The target is a histidine kinase from Burkholderia, possibly a single domain of it.

Target sequence: MRTTKVIEETTVGSRSHVTEAPCDDTAQVIAAVERLNGIDRSTLVFDASDATVMTIGGGNDGRYVVFIASEIDAVLLNLATPEAPADETIELVTGGQRGGYPAQQCVDRATATRAAVYFVSTGGADPRLCWQTG

Starting nanobody, numbered sequentially along the chain: QVQLVESGGGLVQPGGSLRLSCVASGFTFGNSIMNWFRQAPGKEREFVAGVLGFINKKYYADSVKGRFTVSRDDAKNTVYLQMNSLKPEDTGVYYCKRINLFSGDTLWGQGTQVTVSS

Here is the predicted structure of the unmutated complex.
Amino acid sequence: MRTTKVIEETTVGSRSHVTEAPCDDTAQVIAAVERLNGIDRSTLVFDASDATVMTIGGGNDGRYVVFIASEIDAVLLNLATPEAPADETIELVTGGQRGGYPAQQCVDRATATRAAVYFVSTGGADPRLCWQTG
Amino acid sequence: QVQLVESGGGLVQPGGSLRLSCVASGFTFGNSIMNWFRQAPGKEREFVAGVLGFINKKYYADSVKGRFTVSRDDAKNTVYLQMNSLKPEDTGVYYCKRINLFSGDTLWGQGTQVTVSS
Repeated sequence: MRTTKVIEETTVGSRSHVTEAPCDDTAQVIAAVERLNGIDRSTLVFDASDATVMTIGGGNDGRYVVFIASEIDAVLLNLATPEAPADETIELVTGGQRGGYPAQQCVDRATATRAAVYFVSTGGADPRLCWQTG
Repeated sequence: QVQLVESGGGLVQPGGSLRLSCVASGFTFGNSIMNWFRQAPGKEREFVAGVLGFINKKYYADSVKGRFTVSRDDAKNTVYLQMNSLKPEDTGVYYCKRINLFSGDTLWGQGTQVTVSS
């Protein structure tokens, strides 16, 4: 049985508030992704028990970055949209900070949610989605 | 410019202690996974301990659990590795590693030598 936790950050000015809860329910995952808004909520982490994490940033205009890191293997995977224009940059808020991200590293909410649901259930990257090594 | 500089390595007898420091510049720890790795001669680099930035969650390899403690001081932009009850098998070059929590961009320090020998 995987014991995944969901961690969410809310920022107000320079202050940050973090919540952590067990996460074993698809509805919880969907709701957590939906709470990202690129304003006061721009960071979401799913923490697997074996030092593997998925981080999701953004939420402004329905755009997200999704990243998986495994401490043991140095596996670093970014969710990709390879069909996006190679020279386009999308401005997102991640971790409370505005930054530019390649459009090919940004996904829509449905894709981010699917990746998160798969990760929470398996601890891994959904093989039907496109992942790039970082 | 983004940079990591390790220090605090040295020669110590078995059972001894060392504290390693990793000073970061050009980024804040809140958006970072900060890891310690080590590499013994003839072996591959292995994970030792780490901390996930804004939630301050700490992870340890089984071989060091209970003996090593990772910590951070955000005011000094520094991550520490307190190593107690050192054994000869802890000998190696210790590296600090930063992973950007959202982009996956990775940065390594140049390492500091730890030698545990009588």

All structures and effects on binding described here are computed estimates, not measurements.

The first step examines F102T, and the predicted call is a large reduction in binding relative to the starting design, the initial reference. The binder's Phe102, in CDR3, lies against target Thr43, Ile56, Gly57, Val65, Thr94 and Gly95. With threonine, the complex cannot be modelled reliably. Glycines leave open surface that a broad ring can cover, and threonine is probably too small to do so.

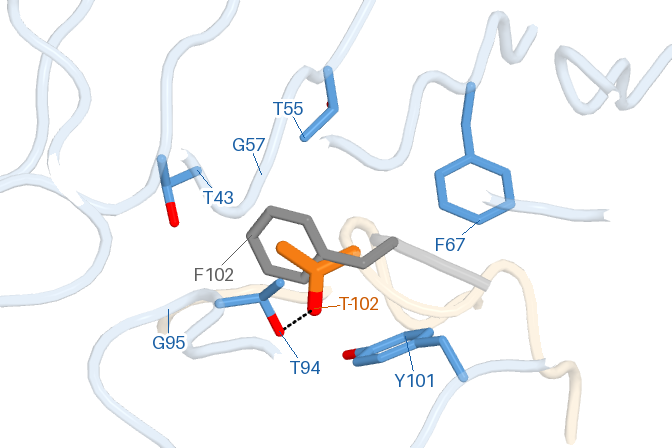
F102T is shown near target Thr43, Gly57, Thr94 and Gly95, with the old side chain gray, the new one orange and target residues blue. Dashes in these pictures mark polar contacts in a single prediction; the discussion ignores those that don't recur across predictions.

K57Y presumably makes the binder far inferior to the reference. Lys57, in CDR2, forms a salt bridge with target Asp47, despite the like charge of target Lys5 nearby. The tyrosine variant finds no dependable binding position, suggesting that the bridge is worth more than relief from that repulsion.

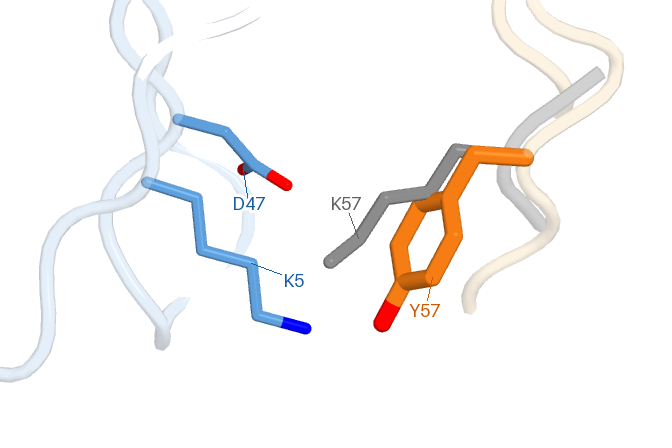
K57Y, laid onto the earlier design's pose, is shown with target Lys5 and Asp47.

According to the structural model, G104V decreases binding. Gly104, in CDR3, only grazes target Phe67 and Asn78, whereas valine rests against both and reaches target Gly134. However, binder Ser103 loses its backbone hydrogen bond to target Asn78, and binder Ile99 leaves target Phe67. The added bulk seems to displace the loop.

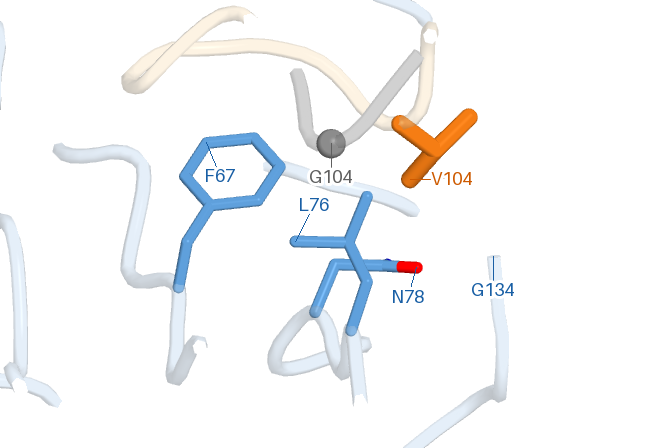
G104V is shown with target Phe67, Leu76, Asn78 and Gly134.

With G30R, the reference is predicted to be outperformed by a wide margin. Gly30, in CDR1, has no lasting target contact, but arginine forms a salt bridge with target Glu9 and a hydrogen bond to target Ser16. Its length and positive charge appear well suited to this acidic, polar patch. Binder Asn31 also gains a hydrogen bond to the backbone of target Gly95, and binder Asn35 switches its hydrogen bond from target Glu71 to Asp73. This design becomes the reference.

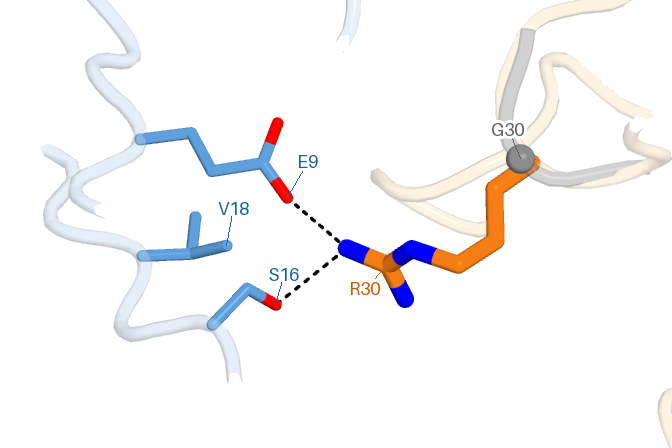
G30R is shown with target Glu9, Ser16 and Val18.

If S103T is introduced, the expected verdict for binding is essentially no change. Serine and threonine at this CDR3 position both touch target Tyr101 and hydrogen-bond to target Asn78 through their backbone. A main-chain bond can plausibly ignore an extra methyl group. The reference keeps serine.

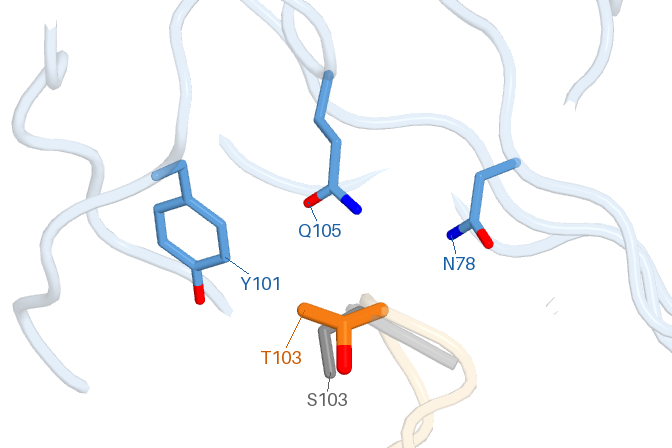
S103T is shown with target Asn78, Tyr101 and Gln105.

Binding is next modelled for G104S, which hurts it severely. Glycine's faint contacts with target Phe67, Leu76 and Asn78 give way to a contact with target Gly134, and binder Asn35 reverts from target Asp73 to Glu71. Since both polar and nonpolar replacements fare worse, the loop may need glycine's small size or backbone freedom.

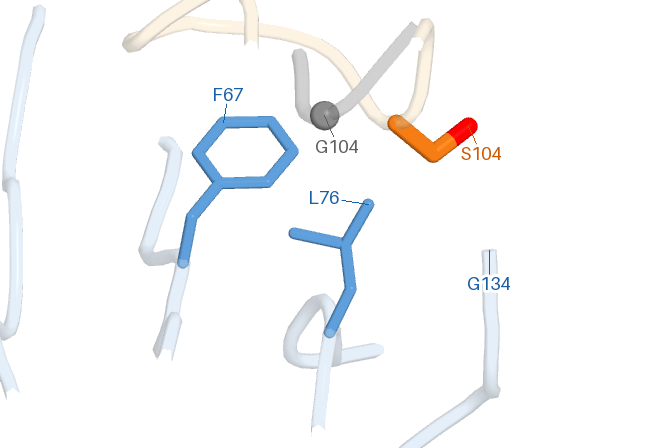
G104S is shown with target Phe67, Leu76 and Gly134.

For S103P, the predicted call is sharply reduced binding. The backbone hydrogen bond to target Asn78 disappears, leaving proline only brushing that residue, Tyr101 and Gln105. The binder's hydrogen bonds to target Gly95 and Asp73 also go. Unlike serine and threonine, proline lacks a backbone NH and restricts the chain, either of which could explain the loss.

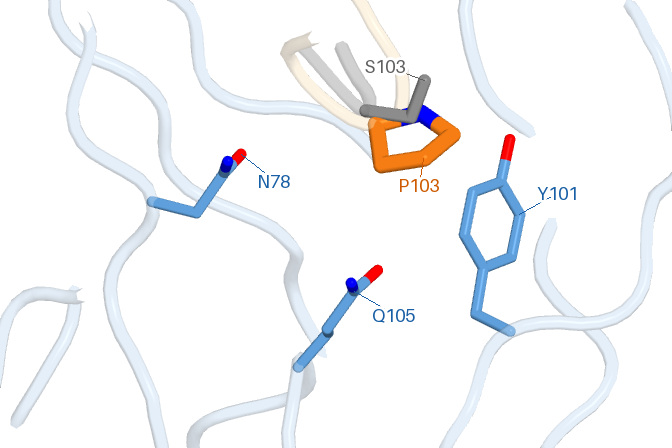
S103P is shown with target Asn78, Tyr101 and Gln105.

L52I+L101Y presumably leaves the binder inferior to the reference. Residue 52, in CDR2, still touches target Val53, and residue 101, in CDR3, keeps its contact and backbone hydrogen bond with target Thr55. Farther away, binder Asn31 and Asn35 lose their hydrogen bonds to target Gly95 and Asp73, while binder Lys97 gains a salt bridge with target Glu71. The nanobody may sit differently, but neither substitution can be blamed alone.

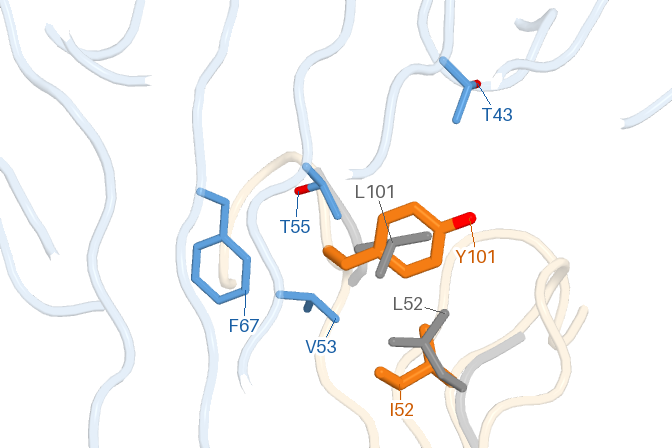
L52I+L101Y is shown with target Thr43, Val53, Thr55 and Phe67.

The model indicates that F102A greatly decreases binding. Phenylalanine spans target Thr43, Thr55, Ile56, Gly57, Thr94 and Gly95, whereas alanine gives up this patch and touches only target Tyr101. Together with the threonine result, this points to the large ring as an anchor.

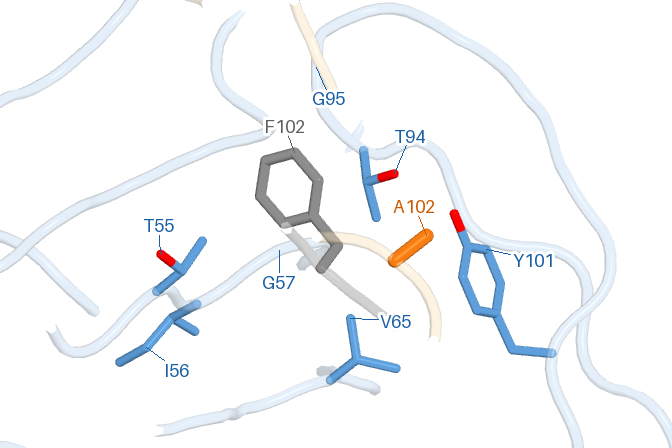
F102A is shown with target Thr55, Ile56, Gly57, Thr94, Gly95 and Tyr101.

If I33V goes ahead, the reference is expected to remain much the better binder. Ile33, in CDR1, makes only marginal contact with target Ala69, and valine makes none that persists. So small a change hardly explains the outcome. Binder Ile99 also loses target Phe67, and binder Ser103 its bond to target Asn78, so isoleucine may help to hold CDR3 in place.

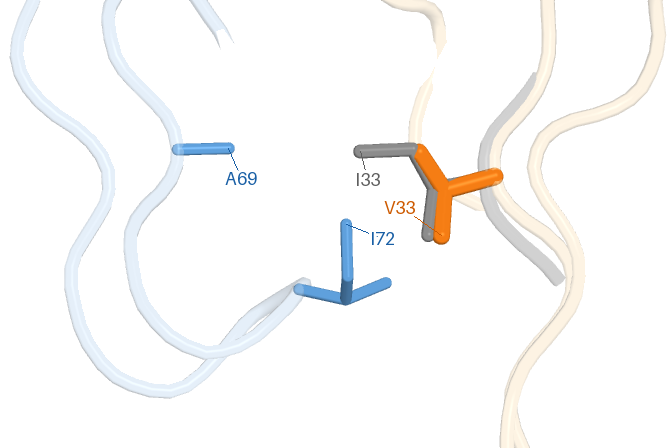
I33V is shown with target Ala69 and Ile72.

For I33V+L101K, the computed verdict is severe impairment. No reliable complex emerges, so the former contacts with target Ala69 and Thr55 cannot be followed. Because I33V is already very costly alone, this step says little about lysine.

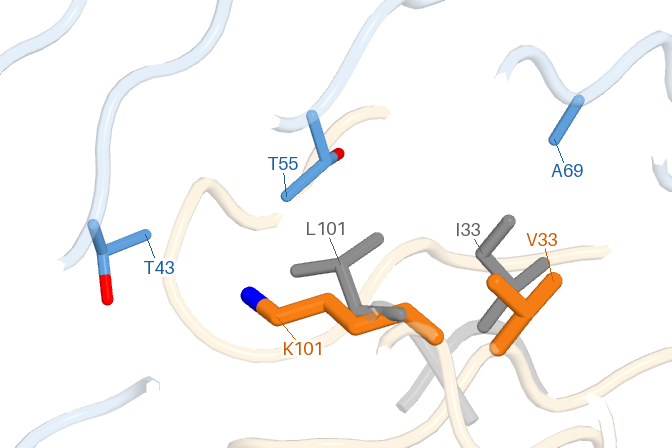
I33V+L101K is shown with target Thr43, Thr55 and Ala69.

Evaluated in the model, F54Y+L101F hurts binding greatly. Phe54, in CDR2, lies against target Ile7, Val18, Thr43 and Val45. Tyrosine gains a hydrogen bond to target Glu9 but loses Ile7 and Val45. Binder residue 101 retains its interactions with target Thr55, while binder Ile99 loses target Phe67 and Leu76. The new bond evidently fails to compensate, although the two substitutions cannot be separated.

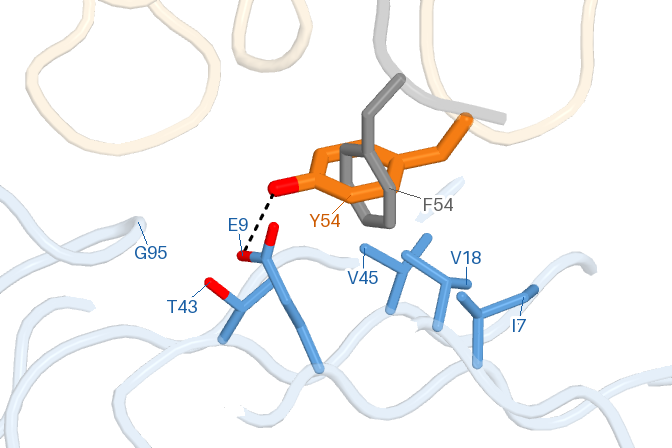
F54Y is shown with target Ile7, Glu9, Val18, Thr43 and Val45.

The predicted call on N35S is reduced binding. Both asparagine and serine at this CDR1 position hydrogen-bond to target Asp73, so the contacts do not explain the difference. The longer amide may simply reach the carboxylate with better geometry.

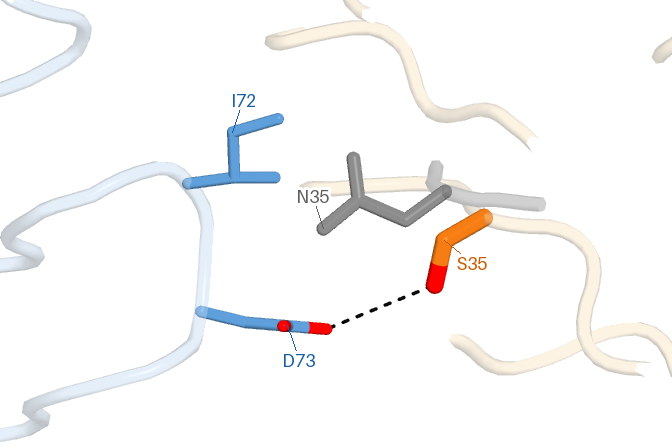
N35S is shown with target Ile72 and Asp73.

L52I+F54L presumably makes the binder superior to the reference. Isoleucine preserves the contact with target Val53. Leucine touches target Glu9 and Val18, giving up the ring's contacts with Ile7, Thr43 and Val45, and neighbouring binder Ile55 gains target Asp47. A smaller side chain may let CDR2 settle more comfortably, but the credit belongs to the pair, which is carried into the new reference.

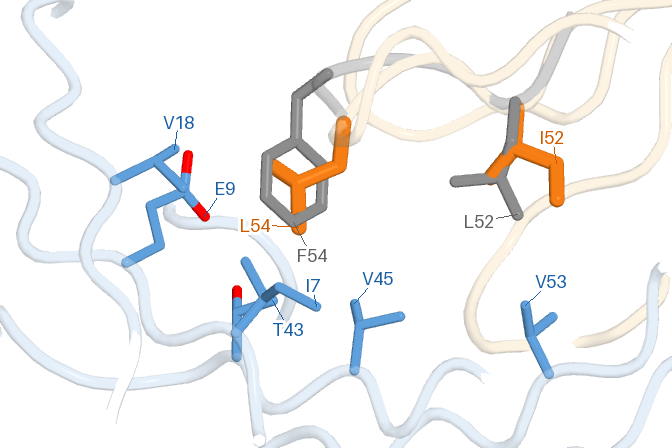
L52I+F54L is shown with target Ile7, Glu9, Val18, Thr43, Val45 and Val53.

According to the model, G53I increases binding. Neither glycine nor isoleucine at this CDR2 position holds a target contact. Binder Thr28 replaces Asn31 as the hydrogen-bond partner of target Gln97, and binder Leu54 leaves target Glu9. These shifts offer no clear explanation, though isoleucine might steady the loop. The substitution joins the reference.

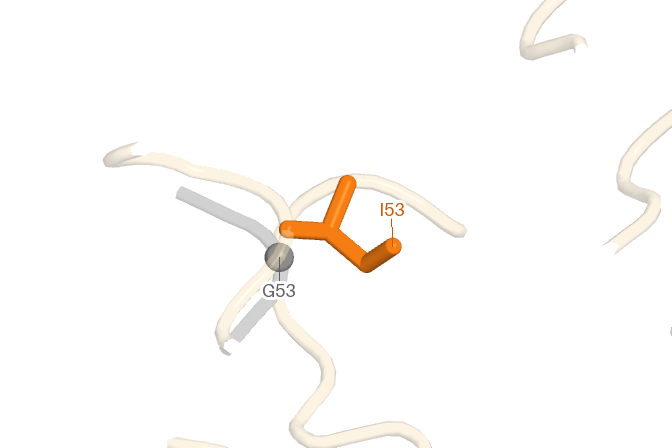
G53I is shown, with no target residue close enough to be drawn.

With N100E, the reference is expected to be roughly matched as a binder. Asn100, in CDR3, skims target Phe67, and glutamate skims both that residue and target Tyr101. Binder Ile55 loses its contact with target Val45. The new charge finds no partner at what seems a peripheral position, and the reference keeps asparagine.

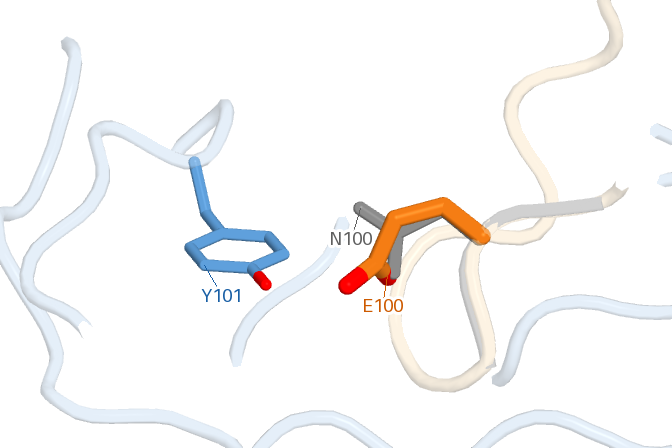
N100E is shown with target Tyr101.

The best design carries G30R+L52I+G53I+F54L. It is predicted to bind far better than the starting nanobody, with a confidently modelled interface.

Final sequence: QVQLVESGGGLVQPGGSLRLSCVASGFTFRNSIMNWFRQAPGKEREFVAGVIILINKKYYADSVKGRFTVSRDDAKNTVYLQMNSLKPEDTGVYYCKRINLFSGDTLWGQGTQVTVSS

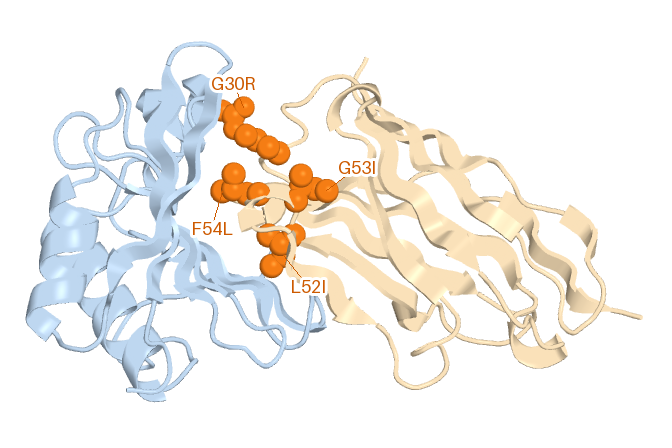
The whole final complex is shown with the target pale blue, the binder pale orange and the side chains that differ from the start as orange spheres.

Against this target, the predictions favor a hydrophobic CDR3 anchor supported by complementary charges. Binder Phe102 supplies a broad ring over the patch around target Gly57 and Gly95, while binder Ile99 meets target Phe67 and Leu76. Binder Leu101 and Ser103 make backbone hydrogen bonds to target Thr55 and Asn78, with threonine also tolerated at 103.

The target's acidic residues call for positive or hydrogen-bonding partners on the binder: Arg30 for Glu9, Lys57 for Asp47, and Asn35 and Lys97 for Asp73. In CDR2, the predictions favor aliphatic side chains at positions 52 to 55, a stretch that meets target Ile7, Val18, Val45 and Val53.

They argue against shrinking binder residues 33, 35 or 102, replacing Lys57 with tyrosine, placing proline at 103, or adding a side chain at 104. No design replacing Leu101 is predicted to improve binding, although that position is never changed alone. Residues with little direct contact, such as the binder's Ile33, Ile53 and Gly104, also deserve care, probably because they shape the loops that meet the target.